The target was the bacterial HigA family addiction module antidote protein.

Target sequence: MERRPVHPGSVFLEDVMKPLNLSVTDAARMLGVSRKTLSEFVNEKASLSPEMALRISKATNTSAESWLNMQLKLTIWNARQHEPDNVIPFPLAV

Starting antibody Fv, numbered sequentially along each chain: VH: QVQLQQSGAELMKPGASVKISCKATGYTFTSSATEWVKQRPGHGLEWIGEILEKVRLINYNEKFKGKATFTADTSSNTAYMQLSSLTSEDSAVYYCARRALDDDDSIAYWGQGTSVTVSS VL: DIKMTQSPSSMYASLGERVTITCKASQDIGDYLSWFQQKPGKSPKTLIYRASNLADGVPSRFSGSGSGQDYSLTISSLEYEDMGIYYCLQDDEVPYTFGSGTKLEIK

This is the structural model for those sequences.
């Protein structure tokens, strides 16, 4: 089992907000979201949505796909902690 | 100790403009937003808008777009609100307020209020 | 815009009684709710921030509770100095919106 991937919310807090000295209030206003929405994201209580990824991409001039790839890794890792054990492989068509 | 000192009461004629000042002492002005609030008798409190000087962002309540204009002078720690095209509906007490530095999350400090009276 | 429904609009209570004032938001505001007290001729004074945190210098008889859409301000034992008008405010998203106020009088 690989280590738990980083949550993109913690990356946004530590690598974007803190270096720019942006409070949750400042960043929420600049992203056009509620303080609740941003707070839940940066505190790892909510996953990155495609809409939020686009807002962050526009605000930071970064790839929305790069942010969503971080979330994808975490989402799959979380799912693997309760990996299904009742799945039968489909036959290969060869 | 944080204090917000507002400019004095104004008696104005319809159609005029007025500029209200709010001087902060006791911390760095650029570290928080200045909020502007209107209070008319019988109408409670209304949020007019805010200026976030650090990030150079102004948010107006839609009801006050075109009525209120915010500016700030960081060198004097003073925020300003100008009200244009005054009518009797603009007669009110106007407050500035600022958020606390801890978490930068909530309104903690209030100015003493500025009474604006628009005569007909 | 987020609508804040504050109740009651006015009330009378006796000294020493427990008083509760409520605010309901039209959506979940994530505890971004403050309570203010305004005495006649004075500026508003912050009592509670972030739903439940007591502001500096505010007597411990004041407390805030709630989450999501439903919030309450409680005065555990009413004193004469508590007369005034109480307002809630959501500052989760712009435009910030206040409750309509609760006038508290002592009978």
């Amino acid at each position: 089992m690989e280590r738990r991937p980083v949550h993109p919310g913690s990356v946004f807090l530590e690598d974007v907000m803190k270096p720019l000295n942006l409070s949750v209030t400042d960043a929420a206003r600049m992203l056009g979201v509620s303080r609740k929405t941003l707070s839940e994201f940066v505190n790892e209580k909510a996953s990155l949505s495609p809409e939020m990824a686009l807002r962050i991409s526009k605000a930071t001039n970064t790839s929305a796909e790069s942010w969503l790839n971080m979330q994808l890794k975490l989402t799959i890792w979380n799912a693997r902690q309760h990996e299904p054990d009742n799945v039968i492989p489909f036959p290969l068509a060869v | 100790q944080v204090q917000l000192q507002q400019s004095g009461a104004e008696l104005m004629k319809p159609g005029a403009s007025v500029k209200i000042s709010c001087k902060a002492t006791g911390y760095t002005f650029t570290s928080s937003a200045t909020e502007w609030v209107k209070q008319r008798p019988g109408h409670g409190l209304e949020w007019i808008g805010e200026i976030l000087e650090k990030v150079r962002l102004i948010n107006y309540n839609e009801k006050f777009k075109g009525k209120a204009t915010f500016t700030a002078d960081t060198s004097s720690n003073t925020a300003y609100m100008q009200l244009s095209s005054l009518t009797s509906e603009d007669s009110a007490v106007y407050y500035c307020a600022r958020r606390a530095l801890d978490d930068d999350d909530s309104i903690a400090y209030w100015g003493q209020g500025t009474s604006v009276t628009v005569s007909s | 815009d987020i609508k804040m429904t504050q109740s009651p609009s006015s009330m009378y209570a006796s000294l020493g009684e427990r008083v509760t004032i409520t605010c309901k938001a039209s959506q979940d505001i994530g505890d971004y709710l403050s309570w203010f007290q305004q005495k006649p001729g004075k500026s508003p004074k912050t009592l509670i921030y972030r739903a439940s945190n007591l502001a500096d210098g505010v007597p411990s008889r004041f407390s805030g509770s709630g989450s999501g859409q439903d919030y309450s301000l409680t005065i555990s034992s009413l004193e004469y100095e508590d007369m005034g008008i109480y307002y809630c405010l959501q500052d989760d998203e712009v435009p910030y919106t206040f409750g309509s106020g609760t006038k508290l009088e002592i009978k």

All structures and binding outcomes here came from prediction, and none was measured.

The first variant combined light-chain Y32W, E93D and Y96F. Y32 had rested against target R35, K36 and S39, E93 against S34, and Y96 against R29, which it also hydrogen-bonded. The binder's predicted hold stayed about as it was, so the start remained the running best. Contact with S39 and the hydrogen bond to R29 disappeared, suggesting that neither was essential.

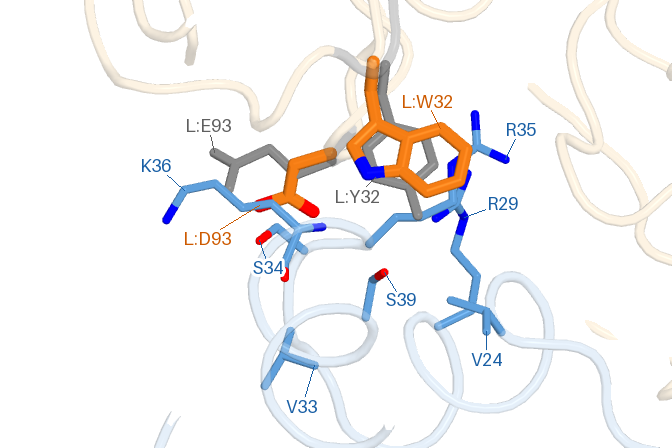
Light-chain Y32W and E93D near target S34, R35 and K36, with old side chains gray, new ones orange and target residues blue. These views use one predicted model apiece and draw its polar contacts as dashes; some don't hold up in repeat predictions, and the text doesn't count them.

Next came light-chain I29F, G30E and D92L. I29 and G30 had grazed target K36, while D92 had hydrogen-bonded to the backbone of R35 and K36. The model suggested that the set greatly hindered recognition. No reliable bound structure emerged, leaving no contacts to interpret and no single substitution to blame.

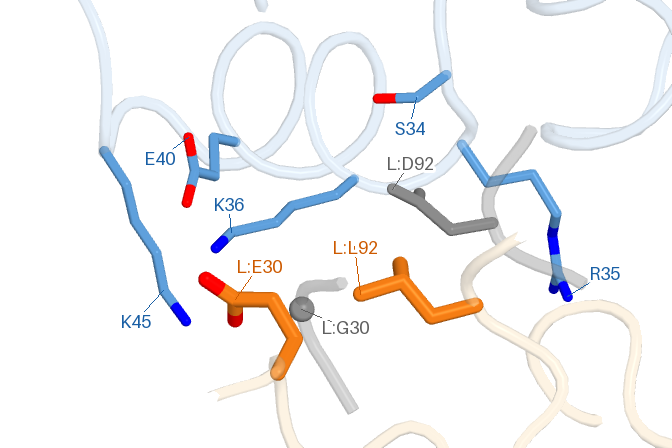
Light-chain D92L and G30E near target S34, R35 and K36.

Heavy-chain E50D, L57W and D104L replaced a salt bridge partner of target R29, a leucine lying against R29, and an aspartate that brushed R35. Checked in silico, this looked like a wash. D50 kept the salt bridge, heavy-chain E35 added another, W57 settled against target M30, and the L104 backbone bonded to R35. These gains may have offset lost contacts, including that of heavy-chain L52 with R29.

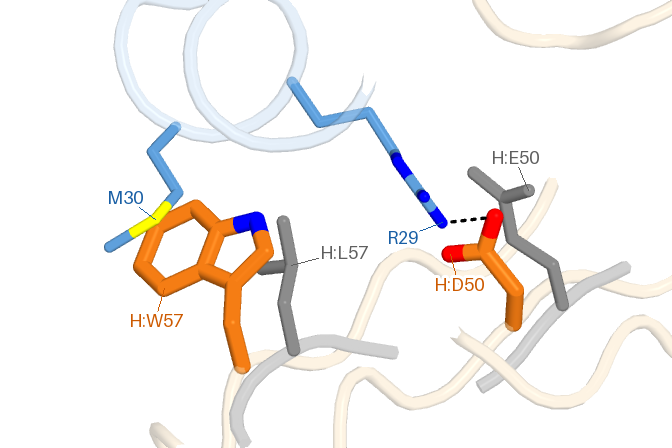
Heavy-chain L57W and E50D beside target R29 and M30.

Light-chain Y96E changed only the tyrosine that had leaned on and hydrogen-bonded to target R29. It was expected to improve binding and became the running best. E96 formed a salt bridge with R29, the light-chain D92 backbone also bonded to that arginine, and heavy-chain L57 reached target M30. Pairing opposite charges may have helped, but so may removing a bulky ring.

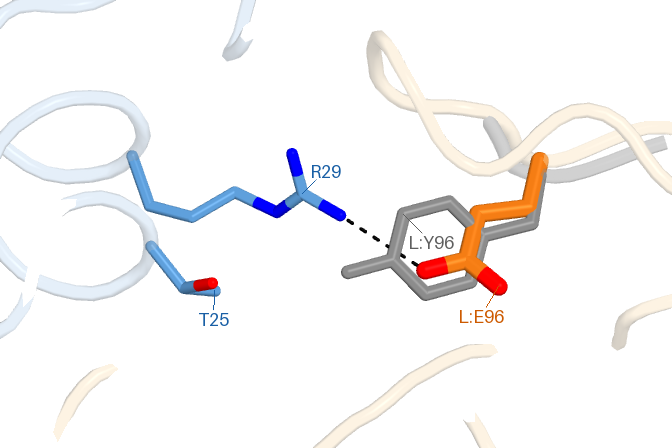
Light-chain Y96E with target T25 and R29.

Light-chain D92P altered the residue now hydrogen-bonded to target R29 and the backbone of R35 and K36. With proline in place, predicted affinity was far lower. A backbone-to-backbone bond with R35 survived, but the position's other hydrogen bonds vanished, as did the backbone bond from light-chain D91 to R35. Proline restricts the backbone and has no polar side chain, and either property could have upset this network.

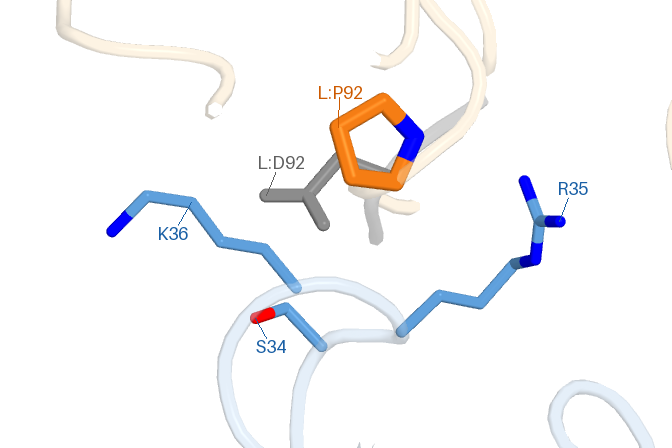
Light-chain D92P beside target S34, R35 and K36.

Light-chain G30K put a long, positive side chain where glycine had skimmed target K36. It left the modelled hold much looser than that of the running best. K30 pressed against K36, while heavy-chain K54 lost its salt bridge to target D26. Added bulk or lost glycine flexibility may have shifted the binder, perhaps aggravated by repulsion between the neighbouring lysines.

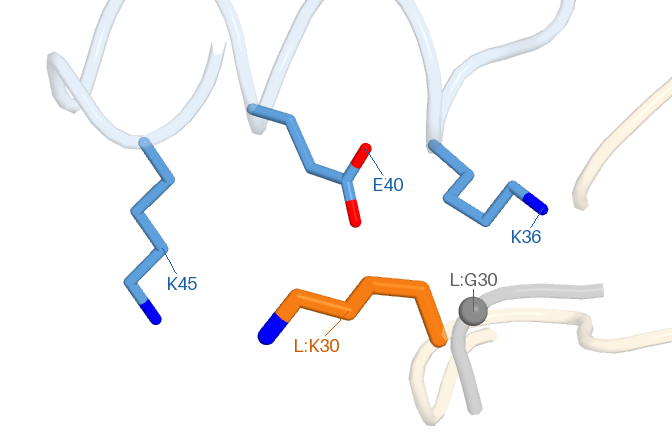
Light-chain G30K with target K36, E40 and K45.

Light-chain D92Y exchanged the aspartate bonded to target R29, R35 and K36 for an aromatic residue. Our model suggested a severe loss of recognition. It gave no trustworthy arrangement of the complex, so the cause was uncertain, though a large ring plausibly fitted poorly where a short acid had sat close to the target backbone.

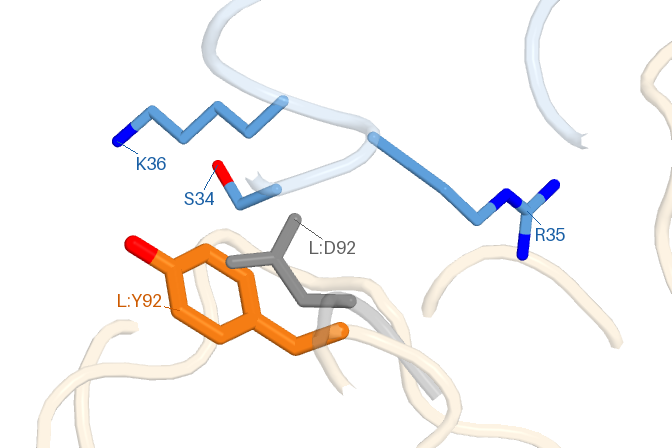
Light-chain D92Y near target S34, R35 and K36.

Heavy-chain L52R came with light-chain D28G and G30D. L52 had lain against target R29, D28 against K36, and G30 at the edge of K36. In silico, the combination looked like a downgrade. R52 gained a salt bridge to target D26, but G28 nearly lost touch with K36, and D30 sat close to the like-charged target E40. The light-chain changes may have outweighed the new bridge, although none was tested alone.

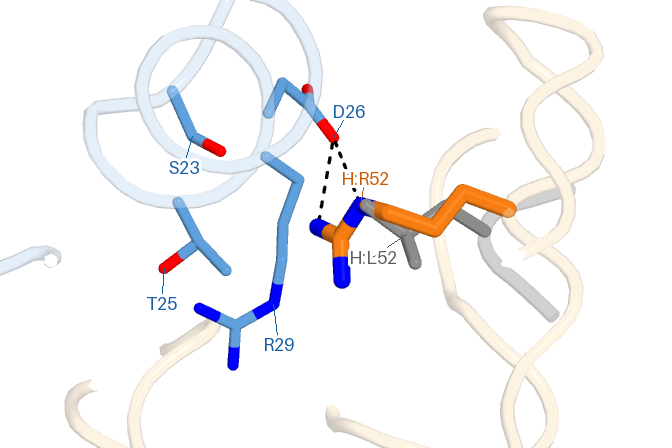
Heavy-chain L52R with target S23, T25, D26 and R29.

Another variant joined heavy-chain D104Q to light-chain G30D and D92G. The D104 backbone had bonded to target R35, G30 had grazed K36, and D92 had bonded to R29, R35 and K36. The set was expected to weaken binding sharply. Q104 made no lasting contact, D30 met K36, and G92 kept only its backbone bond to R35. The thinner network at position 92 was a plausible cause, though the other substitutions could have contributed.

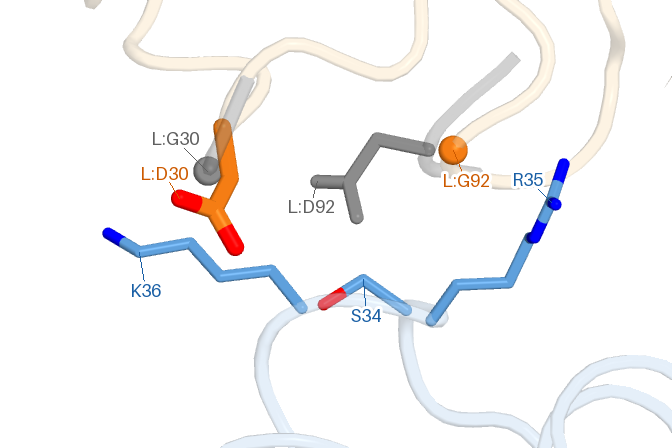
Light-chain D92G and G30D near target S34, R35 and K36.

Light-chain E96L replaced the glutamate paired with target R29. Once leucine was in the sequence, computed affinity was about unchanged, and E96 was retained. L96 hardly reached R29, so the salt bridge appeared dispensable. The earlier gain at this position may therefore have owed more to losing the aromatic ring than to adding a charge.

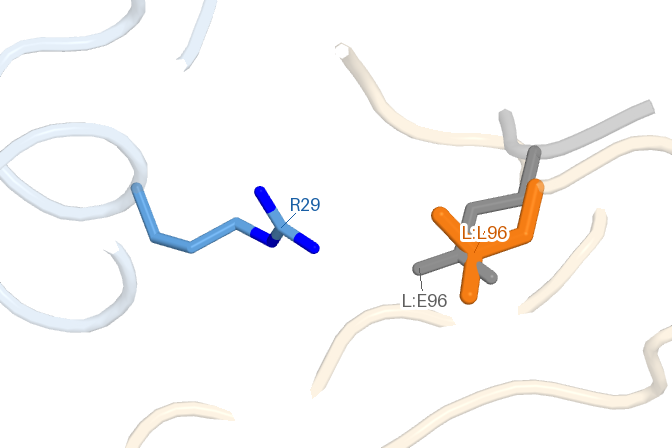
Light-chain E96L beside target R29.

Heavy-chain L57D introduced an acid where leucine had nestled against target R29 and M30. This left the predicted hold looser. D57 made only glancing contact with either residue and formed no salt bridge. The position probably needed nonpolar bulk against the methionine and the arginine's hydrocarbon stem, consistent with the earlier tolerance of tryptophan.

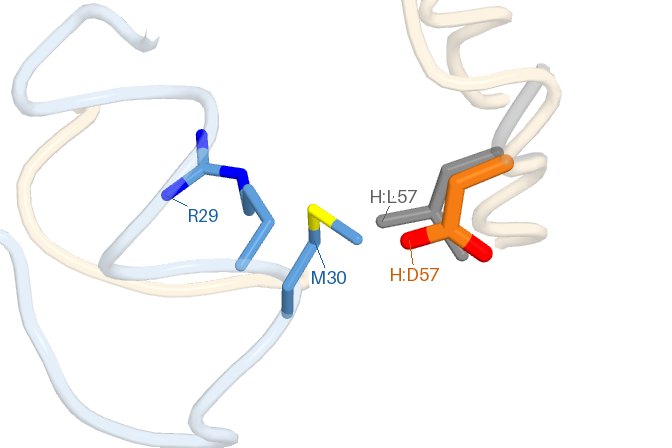
Heavy-chain L57D beside target R29 and M30.

Heavy-chain S32I and L101E were tried with light-chain E93S. Of the original residues, only E93 had consistently touched the target, at S34. The model suggested little effect on recognition. I32 and E101 stayed off the interface and S93 just brushed target R29 and S34, so these positions apparently contributed little.

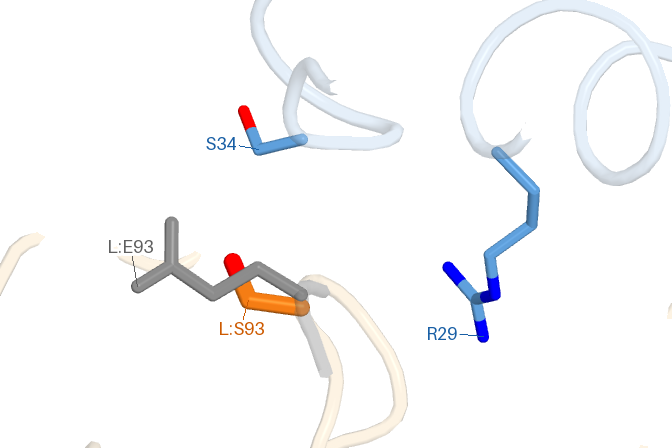
Light-chain E93S with target R29 and S34.

Heavy-chain L52H and K54A accompanied light-chain D92Q. L52 had contacted target R29, K54 had bonded to the N21 backbone and paired with D26, and D92 had bonded to R29, R35 and K36. The computational check pointed to a downgrade. H52 hydrogen-bonded to D26, A54 lost contact, and Q92 kept bonds to the R35 and K36 backbone but none to R29. Polar glutamine may have partly stood in for aspartate, but the three effects could not be separated.

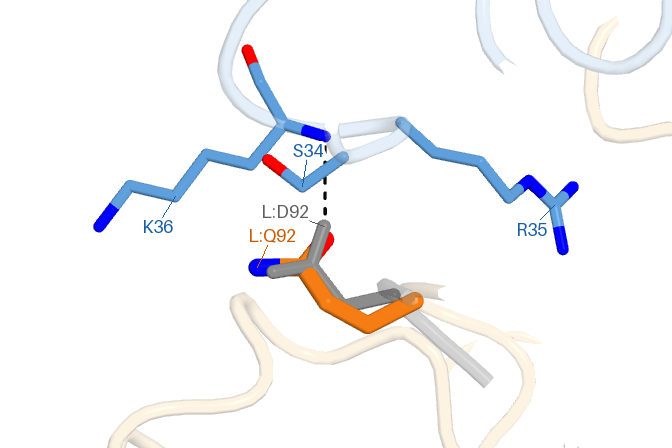
Light-chain D92Q beside target S34, R35 and K36.

Heavy-chain D105S shortened a residue that had hydrogen-bonded to target T25 and, through its backbone, to R35. It was expected to leave binding roughly as it was, and was not carried forward. S105 kept the backbone bond and lost the one to T25, which suggested that the acidic side chain added little.

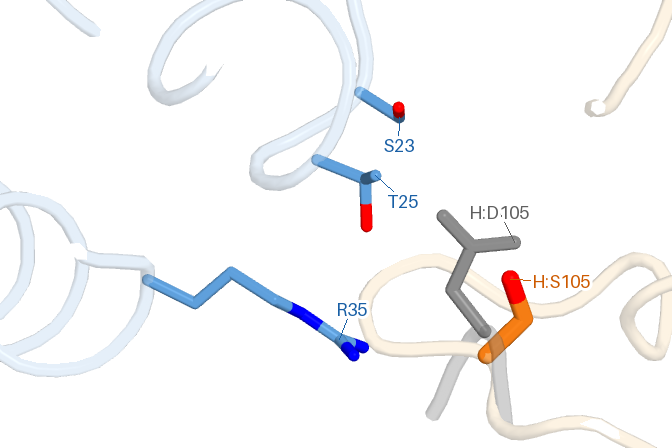
Heavy-chain D105S with target S23, T25 and R35.

Heavy-chain T30P and L52R were combined with light-chain E93K. T30 had made no regular contact, L52 had lain against target R29, and E93 against S34. With all three in place, predicted affinity was higher, and this variant became the running best. R52 met target T25 and formed a salt bridge with D26, K93 stayed against S34, and P30 remained off the interface. Light-chain D28 also gained a salt bridge to K36, and light-chain D91 a backbone bond to R29. Better charge pairing was a reasonable explanation, but L52R had also appeared in a variant that fared worse and could not take the credit alone.

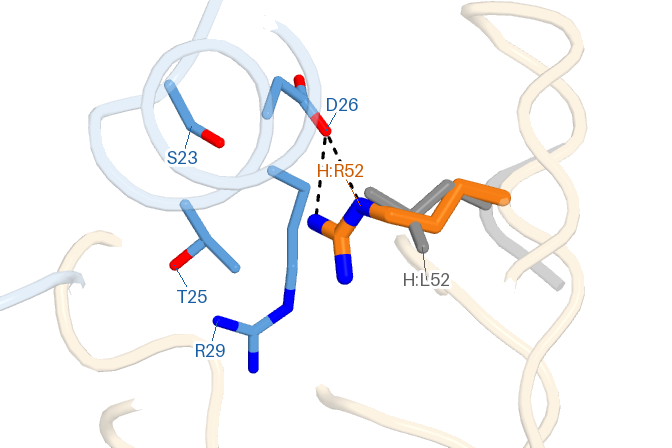
Heavy-chain L52R with target S23, T25, D26 and R29.

Heavy-chain F29D changed a residue that had not engaged the target. The modelled hold stayed level with the running best, which was kept. D29 made no contact either, probably explaining the indifference, although this said nothing about the antibody's own stability.

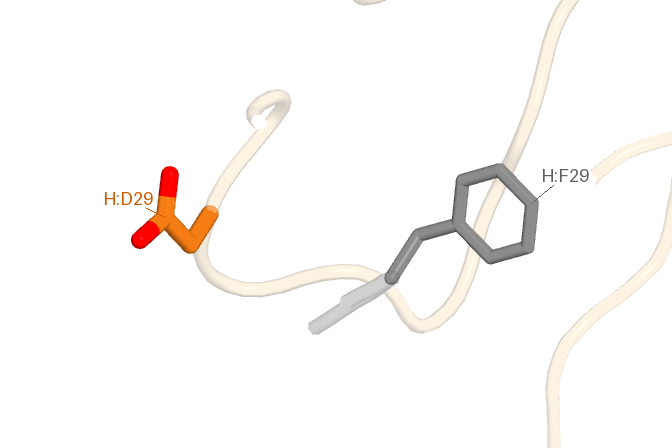
Heavy-chain F29D, with the old binder laid onto the new pose and no target residue close enough to draw.

Heavy-chain F29D and K54F were then paired with light-chain E96L. F29 had been off the interface, K54 had bonded to target N21 and D26, and E96 to R29. Our model suggested that recognition was essentially unaffected. D29 stayed clear, F54 rested against N21, L96 only skimmed R29, and heavy-chain R52 came near the like-charged R29. The lost salt bridges seemed expendable, perhaps because R52 and heavy-chain E50 still served the same target residues.

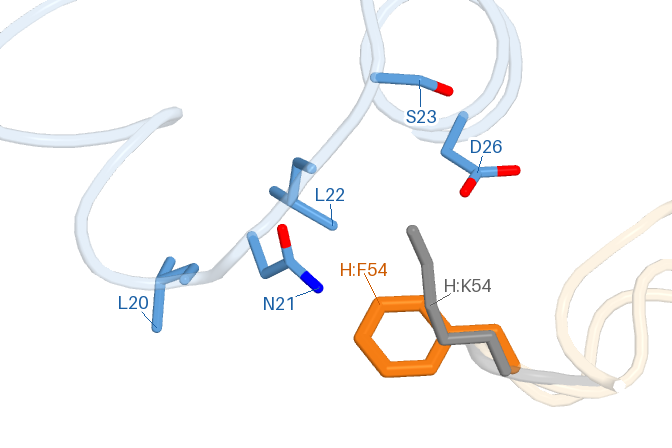
Heavy-chain K54F with target N21, L22, S23 and D26.

The best design overall carried heavy-chain T30P and L52R with light-chain E93K and Y96E. It was predicted to bind far better than the start, with a confidently modelled interface.

Final sequence: VH: QVQLQQSGAELMKPGASVKISCKATGYTFPSSATEWVKQRPGHGLEWIGEIREKVRLINYNEKFKGKATFTADTSSNTAYMQLSSLTSEDSAVYYCARRALDDDDSIAYWGQGTSVTVSS VL: DIKMTQSPSSMYASLGERVTITCKASQDIGDYLSWFQQKPGKSPKTLIYRASNLADGVPSRFSGSGSGQDYSLTISSLEYEDMGIYYCLQDDKVPETFGSGTKLEIK

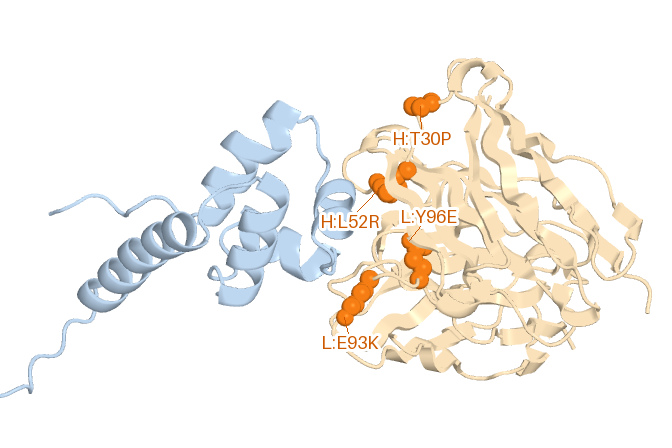
The whole final complex, with the target pale blue, the binder pale orange and side chains that differ from the start as orange spheres.

The predictions favored a binder that met target R29, R35 and K36 with acids and backbone hydrogen bonds. Light-chain D92 stood out, since every variant replacing it fared worse, including proline and tyrosine alone. Around it, light-chain D91 paired with R35, light-chain D28 paired with K36, and light-chain Y32 lay against both. Target R29 was served by an acid at heavy-chain 50 and by light-chain 96, where glutamate beat tyrosine and leucine did about as well as glutamate.

Beside target R29 and M30, the predictions favored a sizeable nonpolar side chain at heavy-chain 57. Target D26 was met by heavy-chain R52 and K54, though the arginine's benefit was never isolated and the lysine appeared replaceable. Light-chain 93 and heavy-chain 105 seemed permissive. The changes to avoid were replacing light-chain D92, putting an acid at heavy-chain 57, and giving light-chain G30 a charged side chain, most clearly lysine.